Designing a minibinder for a MioC family flavoprotein

The target is a MioC family flavoprotein from Gammaproteobacteria.

Target sequence: MADITLISGSTLGGAEYVAEHLAEKLEEAGFSTETLHGPLLEDLTPNGLWLLISSTHGAGDIPDNLQPFYDDLQEKQPDLSGVRFGAIGIGSREYDTFCGAIDKLDALLLSCGAKQIGETLKINILEHDIPEDPAEEWTGSWINLIK

Starting binder sequence: MKLEEYIKGLSEEEAIKLFYENFKEFVKAAEEYKELFEEGKDPERAKELLRETYLAYRAMMIVLKEHIKDPNSELGKELKSKINEFLKKFAPNA

Predicted complex (target, then binder):
């Protein structure tokens, strides 16, 4: 089992690109990683350390390729008390519900017993053409919180 | 050399050409991705297409950032309109 499982979803591929970038940086820092793009809940072991990266679809909605994961969590309510997680949202402040997808994912994971490590990073694409840059900076700090 | 540095070094004419080349790739990759995703086919190819979609989009955004001083100019509006018209149909709030 990898030290960190990265779970990503987006409409345009931005979260997946960020996840691949962060996986490289985490491995350079000595962690083994597994990167999953739009996984099903059954693809995950309900323990360990997760890093979620999600863009927002529409006005706060979960991206289509991550919707099945979200729906399974909601329906099955698995025991995730063995899971610690970090969270990164990618969105636009043009909408009232800035990064609403990651907020929904955070709340759902917490309701299943998971424990959040650090605070959710919310990346505004109006300020960051290159979202992996602020994500990488945040990850450098997040590493210190997980060990 | 990072893509941003490469694009910054282009003439405006070269950058606009690059924008339209990437727009074509963006549309092609995004439409093929959506077809495969909706049909549940070939997940490894769908992942490649989603990555290609984002890279083309990212290149266009860098062109706008580095070469379009006034986003409200006729040129700025034209380039943004190309992206926005497609996004309305493909991913209305991506």
């Amino acid at each position: 089992m990898a030290d960190i499982t990265l779970i990503s979803g987006s409409t345009l591929g931005g979260a997946e690109y960020v996840a691949e970038h962060l996986a490289e940086k985490l491995e350079e820092a000595g962690f083994s990683t597994e990167t999953l793009h739009g996984p099903l809940l059954e693809d995950l072991t309900p323990n360990g350390l997760w890093l979620l990266i999600s863009s927002t679809h529409g006005a706060g909605d979960i991206p289509d390729n991550l919707q099945p994961f979200y729906d399974d969590l909601q329906e099955k309510q698995p025991d995730l008390s063995g899971v610690r997680f970090g969270a990164i949202g990618i969105g636009s402040r043009e909408y009232d519900t800035f990064c609403g997808a990651i907020d929904k994912l955070d709340a759902l994971l917490l309701s299943c017993g998971a424990k959040q490590i650090g605070e959710t990073l919310k990346i505004n694409i109006l300020e960051h053409d290159i979202p992996e840059d602020p994500a990488e900076e945040w990850t450098g700090s997040w590493i210190n919180l997980i060990k | 050399m990072k893509l941003e540095e490469y694009i910054k070094g282009l003439s405006e004419e070269e950058a606009i050409k690059l924008f339209y080349e990437n727009f074509k790739e963006f549309v092609k990759a995004a439409e093929e991705y959506k077809e495969l995703f909706e049909e549940g086919k070939d997940p490894e190819r769908a992942k490649e297409l989603l990555r290609e979609t984002y890279l083309a989009y990212r290149a266009m955004m860098i062109v706008l950032k580095e070469h379009i001083k006034d986003p409200n100019s006729e040129l700025g509006k034209e380039l943004k309109s190309k992206i926005n018209e497609f996004l309305k149909k493909f991913a209305p709030n991506a």

All structures and binding outcomes here are computed predictions, not measurements.

Would you expect changing the starting binder's Lys2 to Arg and Glu12 to Lys to improve, impair or maintain binding?

Prediction: It likely improves, and this design becomes the template, the best so far, on which further substitutions are made. Lys2, in a loop, has no lasting contact with the target, whereas Arg2 forms a salt bridge with the target's Asp133. Arginine's broad charged tip may meet that carboxylate more easily. Binder position 12, in helix 2, holds no steady contact either way, though its charge reversal could also suit this acidic target.

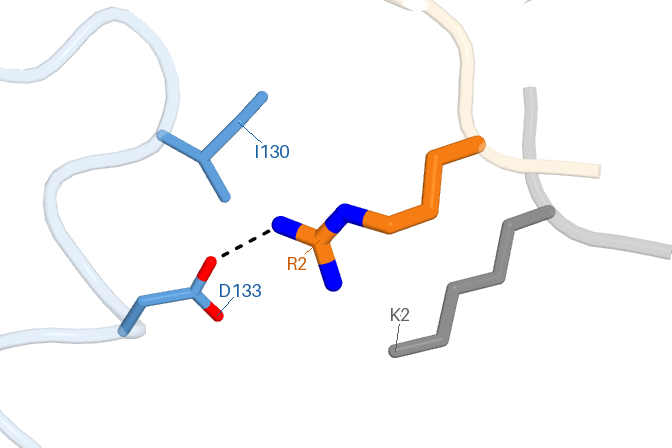
Lys2 to Arg beside target Ile130 and Asp133, with the old side chain gray, the new one orange and target residues blue. In every panel, a dashed line is a polar contact in that particular model; only those that persist from model to model count as bonds in the text.

Is it fair to say that a design with Glu4 to Asp and Arg51 to Phe outperforms the template?

Prediction: Yes, it is expected to bind better, and both substitutions carry forward. In helix 3, Arg51 rests against the target's Tyr17, while Phe51 also reaches its Glu16, Glu20 and His37. A flat ring plausibly covers this patch better than a flexible charged chain. In helix 1, Asp4 now touches the target's Asp129, although the like charges remain close. The binder's Lys65 also gains a hydrogen bond to the backbone of target Leu126.

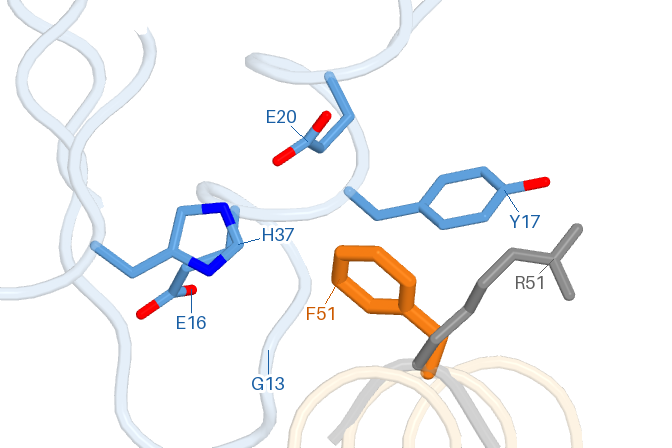
Arg51 to Phe with target Glu16, Tyr17, Glu20 and His37.

Which way does affinity move with Phe51 to Glu, Arg58 to Met, Lys65 to His and Ala94 to Ser?

Prediction: Sharply downward, so the template stays. No reliable bound arrangement emerges, leaving only the old contacts to reason from. Arg58 and Lys65, in helix 3, form salt bridges with the target's Glu132 and Asp129 respectively, while Ala94 only grazes its Asp64. Removing those positive charges and replacing the Phe51 ring with an acid probably suits the acidic surface poorly.

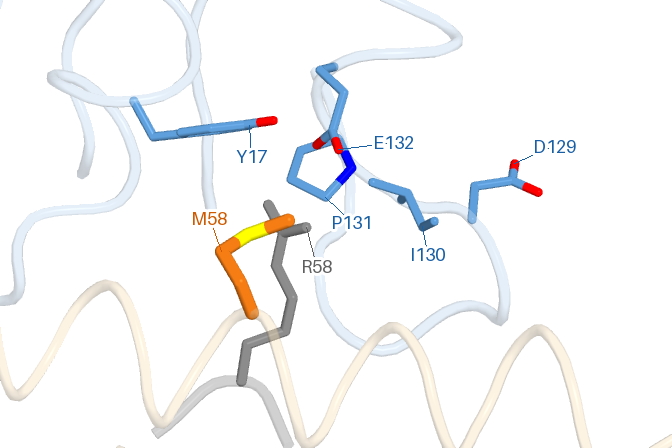
Arg58 to Met with target Tyr17, Asp129, Ile130 and Glu132.

What do Phe51 to Lys, Tyr57 to Ile, Ile62 to Lys and Ala94 to His do to affinity?

Prediction: They lower it greatly, and none is kept. In the template, Phe51 covers the patch around target Tyr17, while Tyr57 and Ile62 lie against the target's Leu12 and Asp129 respectively. The new design cannot be placed with confidence. Stripping aromatic surface from helix 3 is a plausible cause, but no single substitution can be blamed.

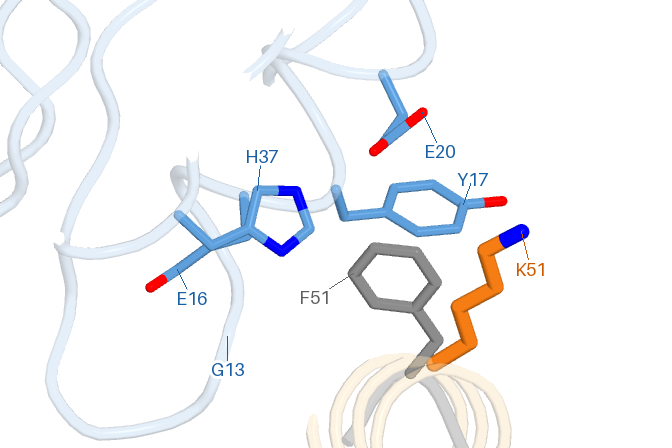
Phe51 to Lys, laid onto the template's pose, near target Glu16, Tyr17, Glu20 and His37.

Suppose we try Arg2 to Lys, Lys47 to His, Leu50 to Phe and Leu55 to Phe. Is it worth it?

Prediction: Probably not, as binding is expected to fall steeply. The template stands, and how this design would sit is unclear. It gives up the arginine that pairs with target Asp133 and the lysine that touches target His37. The binder's Leu50 fits against target Gly13 and Glu16, and its Leu55 against target Tyr17, so larger rings might crowd helix 3 away.

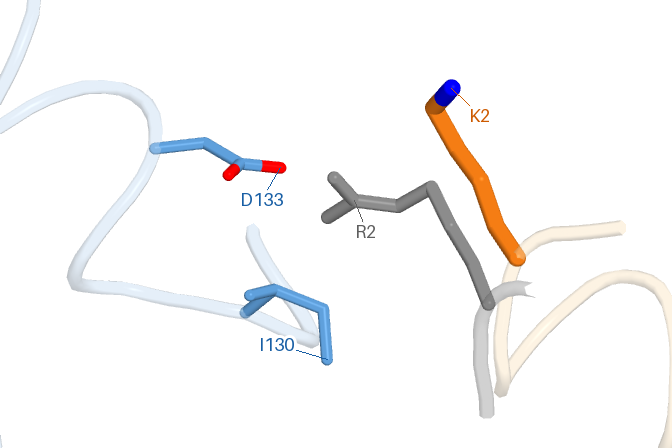
Arg2 to Lys, overlaid on the template's pose, near target Ile130 and Asp133.

If Leu50 to Ile and Tyr57 to Ile were adopted, would they be worth keeping?

Prediction: No, modelled binding declines greatly, with no dependable pose. The template's Leu50 and Tyr57 lie over the target's Leu12, Gly13 and Glu16. Isoleucine is hydrophobic too, but it branches next to the backbone and lacks tyrosine's reach, which suggests that shape matters here as well as greasiness.

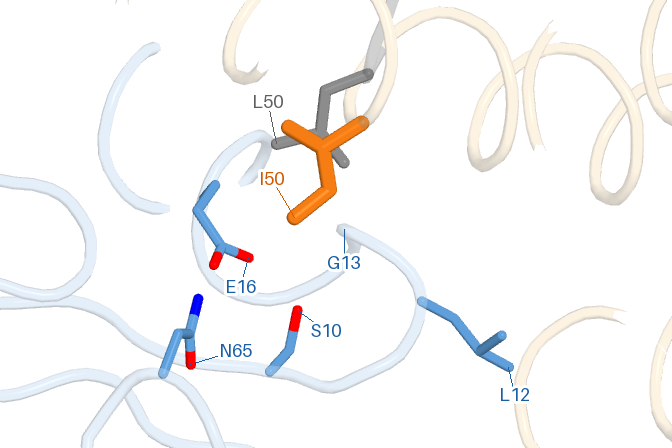
Leu50 to Ile with target Leu12, Gly13 and Glu16.

Do Leu50 to Gln and Asn93 to Gly improve, impair or maintain binding?

Prediction: They likely impair it severely, and the template is unchanged. Gln50 keeps leucine's contacts with target Gly13 and Glu16 and adds a hydrogen bond to the latter. Gly93, in the tail, gives up a faint touch on target Asp64. Elsewhere, the binder's Phe37 meets target Asn65, and its Tyr54 gains a backbone hydrogen bond with target Leu12. However, Asp4 leaves target Asp129, and Lys65 loses its bond to target Leu126. Loosening at that target loop may outweigh the gains.

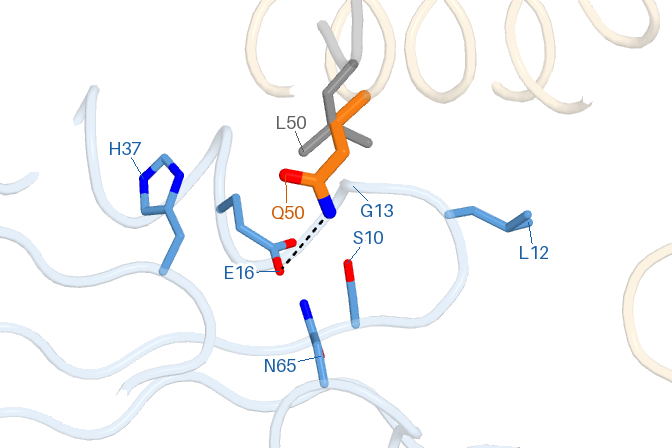
Leu50 to Gln with target Leu12, Gly13, Glu16 and Asn65.

Can we say that Lys47 to Leu, Leu50 to Gln, Glu66 to His and Asn93 to Gly together outperform the template?

Prediction: Yes, binding is expected to improve, and this is the new template. Leu47 keeps lysine's contact with target His37 and adds target Glu16, to which Gln50 again hydrogen bonds. Glu66 holds a negative charge near target Asp129, and His66 replaces that likely repulsion with a hydrogen bond. The binder's Phe37 gains target Asp64 and Asn65, and its Thr53 gains target Leu12, though Phe51 leaves target His37. Only Leu47 and His66, both in helix 3, separate this design from the previous one, so one or both account for the turnaround.

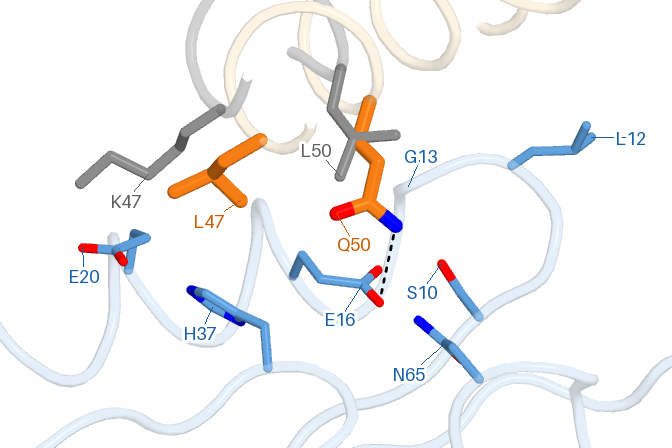
Leu50 to Gln and Lys47 to Leu with target Gly13, Glu16, Glu20 and His37.

In which direction does affinity go with Arg2 to Lys, Phe51 to Arg, Tyr57 to Leu and His67 to Tyr?

Prediction: Far downward, and the template stays. The binder settles in a different pose. Lys2 lacks the salt bridge to target Asp133, Arg51 keeps none of the ring's contacts, and Leu57 meets target Gly13 where tyrosine meets target Leu12. Binder position 67 has no stable contact in either design. Losing several anchors at once may let the binder shift.

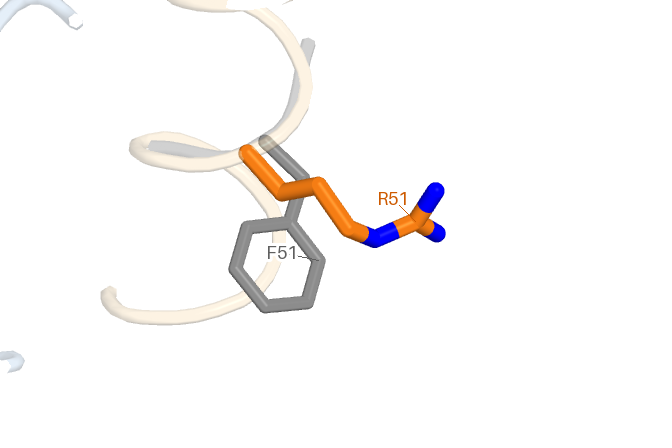
Phe51 to Arg, with the old binder laid onto the new pose and no target residue close enough to draw.

What happens to affinity with Lys69 to Pro and Ala94 to Gln?

Prediction: It drops greatly, so neither is kept. Ala94 has no steady partner, and Gln94 merely brushes the target around Thr11, His57 and Tyr95. The binder's Gln50 and Tyr54 gain contacts with target Gly13 and Pro131, but its Lys65 and His66 lose their hydrogen bonds to target Leu126 and Asp129. Position 69 stays off the interface, yet a rigid proline in this binder loop could disturb the nearby end of helix 3.

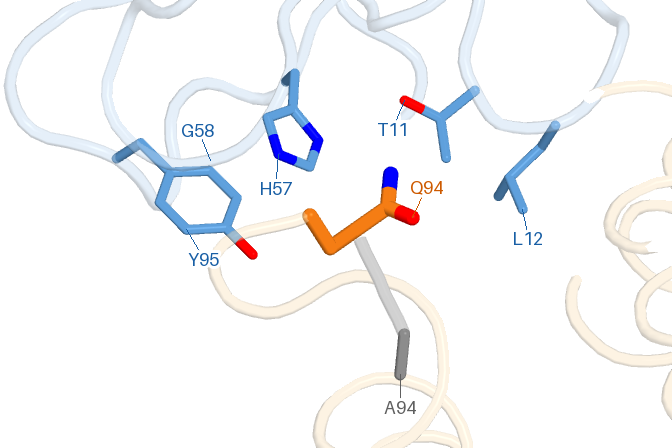
Ala94 to Gln, with the old binder laid onto the new pose, near target Thr11, His57, Gly58 and Tyr95.

How about Arg2 to Lys, Phe51 to Arg, Gly93 to Asn and Ala94 to Ser: are they worth making?

Prediction: Probably not, since a large loss of binding is expected. The template remains, and the variant finds no convincing pose. The template's Gly93 and Ala94 make no lasting contact, so suspicion falls more on losing Arg2, paired with target Asp133, and Phe51, spread over target Glu16, Tyr17 and Glu20.

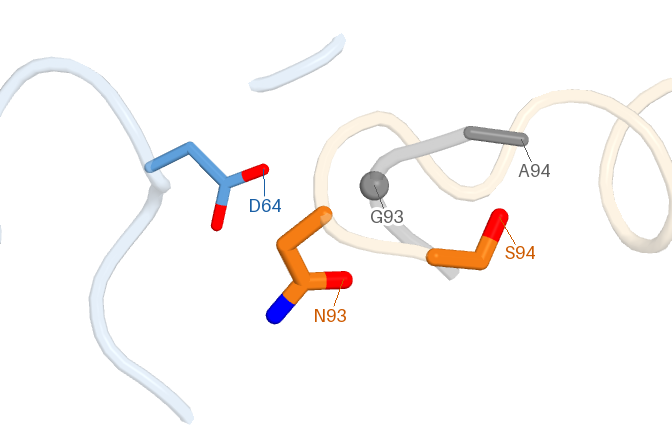
Gly93 to Asn and Ala94 to Ser, laid onto the template's pose, near target Asp64.

Would Arg2 to Trp, Lys8 to Ile, Gln50 to Arg and Leu87 to Ile be worth keeping?

Prediction: No, computed binding declines sharply. Arg50 trades glutamine's hydrogen bond for a salt bridge with target Glu16 and bonds to the backbone of target Ser10 and Thr11. Ile87, like leucine, touches target Leu12. But Trp2 loses the bridge to target Asp133, binder positions 4, 8 and 62 all part from target Asp129, and Leu47 leaves target Glu16. A richly connected residue apparently cannot offset losses across the interface.

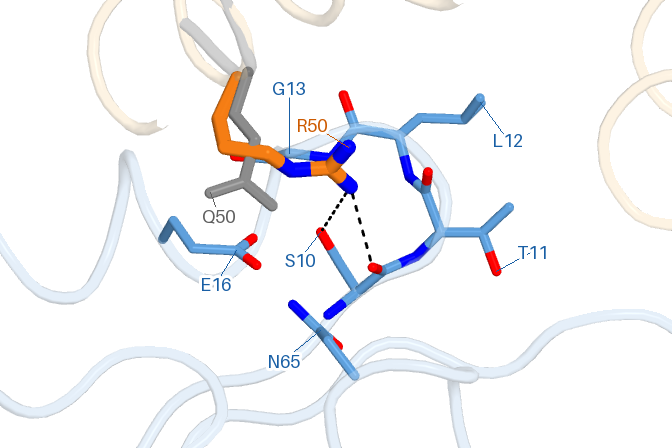
Gln50 to Arg with target Ser10, Thr11, Leu12, Gly13 and Glu16.

What is your estimate for Leu55 to Phe and Leu87 to Gln: is binding improved, impaired or maintained?

Prediction: Likely impaired, and by a wide margin, so the template holds. Phe55 still lies against target Tyr17, and Gln87, in helix 4, against target Leu12, so the contacts alone do not explain the loss. The ring may be too bulky, or the polar amide a poor neighbor for leucine.

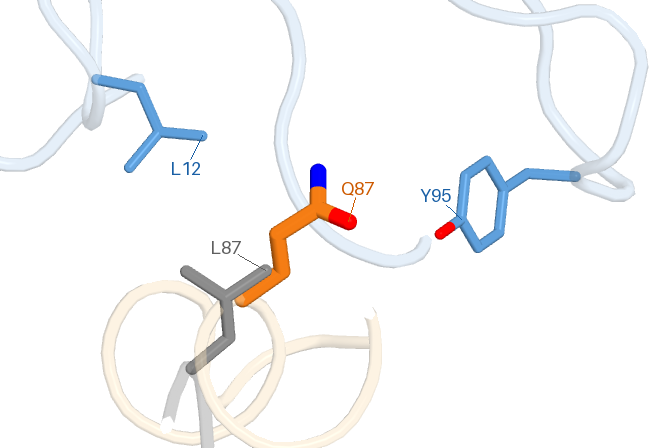
Leu87 to Gln with target Leu12 and Tyr95.

Is it true that a design with Arg58 to Thr, Ile62 to Tyr, Lys65 to Gln and His66 to Val outperforms the template?

Prediction: No, it is expected to bind far worse and is set aside. All of these positions in helix 3 face the target stretch from Leu126 to Glu132, supplying salt bridges, hydrogen bonds and packing. The new design has no trustworthy placement, perhaps because the match in both charge and shape disappears at once.

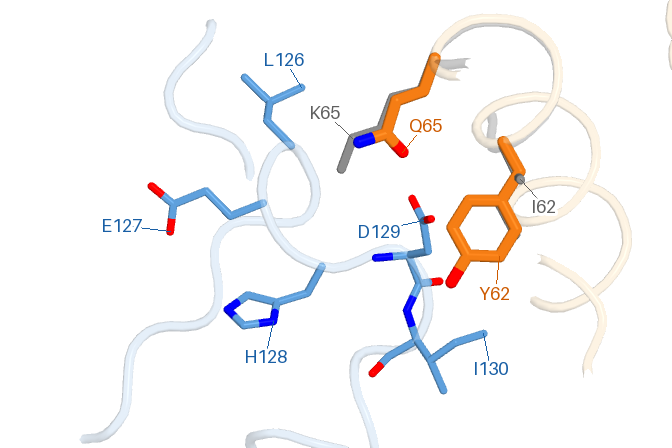
Lys65 to Gln and Ile62 to Tyr, overlaid on the template's pose, beside target Leu126 through Ile130.

Where does affinity head with Phe26 to Tyr, Phe51 to Leu, Leu55 to Ala and Arg58 to Asn?

Prediction: Steeply downward, leaving the template in place. The bound arrangement is uncertain. Smaller side chains at binder positions 51 and 55 would cover less of target Tyr17, Tyr26 would bring a hydroxyl toward target Leu12, and Asn58 cannot form a salt bridge with target Glu132. Any of these could contribute.

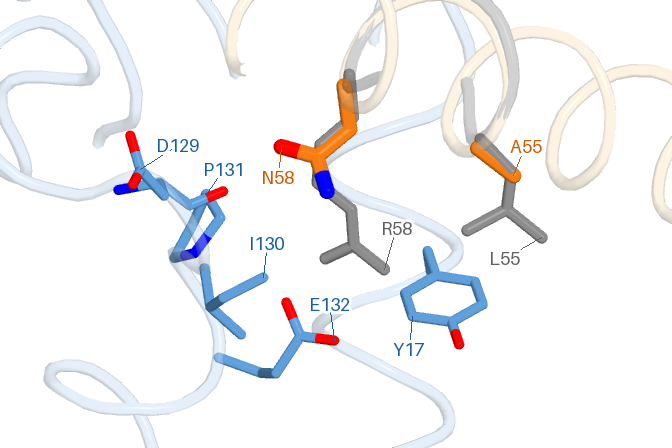
Arg58 to Asn and Leu55 to Ala, laid onto the template's pose, near target Tyr17, Ile130 and Glu132.

What do Arg58 to Gln and Phe90 to Tyr do to affinity?

Prediction: Nothing meaningful. Modelled affinity holds about steady, and the template is retained. Gln58 exchanges arginine's contacts with target Ile130 and Glu132 for a hydrogen bond to the backbone of target Asp129. In helix 4, the ring at position 90 moves from target Thr11 to Leu12. The Arg58 salt bridge therefore seems replaceable, at least alongside Tyr90.

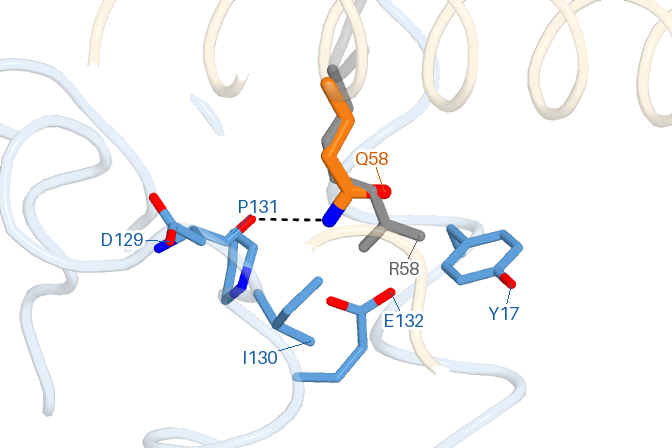
Arg58 to Gln with target Asp129, Ile130 and Glu132.

The best design overall carries Lys2 to Arg, Glu4 to Asp, Glu12 to Lys, Lys47 to Leu, Leu50 to Gln, Arg51 to Phe, Glu66 to His and Asn93 to Gly. It is predicted to bind far better than the start, with a confidently modelled interface.

Final binder sequence: MRLDEYIKGLSKEEAIKLFYENFKEFVKAAEEYKELFEEGKDPERALELQFETYLAYRAMMIVLKHHIKDPNSELGKELKSKINEFLKKFAPGA

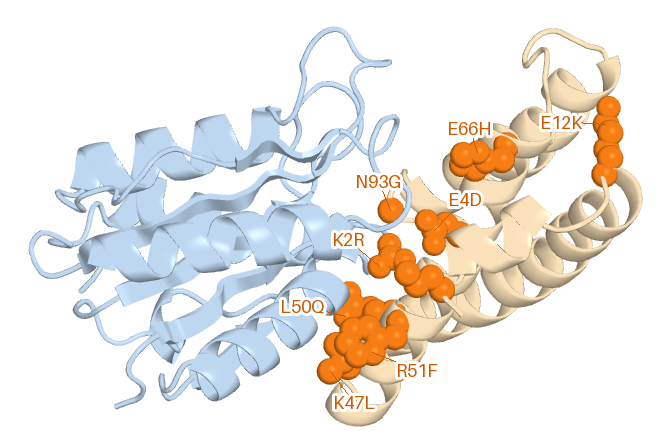
The whole final complex, with the target pale blue, the binder pale orange and side chains that differ from the start as orange spheres.

What, then, does this target want? The predictions favor a binder whose helix 3 carries most of the interface. They favor an aromatic ring at binder position 51, joined by Tyr54 and Leu55 around target Tyr17, and a largely hydrophobic cradle of Phe26, Thr53, Tyr57 and Leu87 around target Leu12. Toward the target's acidic Asp129 to Asp133 stretch, they favor positive or hydrogen-bonding side chains: Arg2, Lys65, His66, and arginine or possibly glutamine at 58. Beside target Glu16, the binder's Gln50 is favored only in the company of Leu47 and His66.

The predictions disfavor designs with a charge at binder position 51, no ring at 57, altered bulk at 55, or weakened bonds to the target's Leu126 to Asp129 loop. These substitutions come in groups, so each is a warning about a combination more than a verdict on one residue.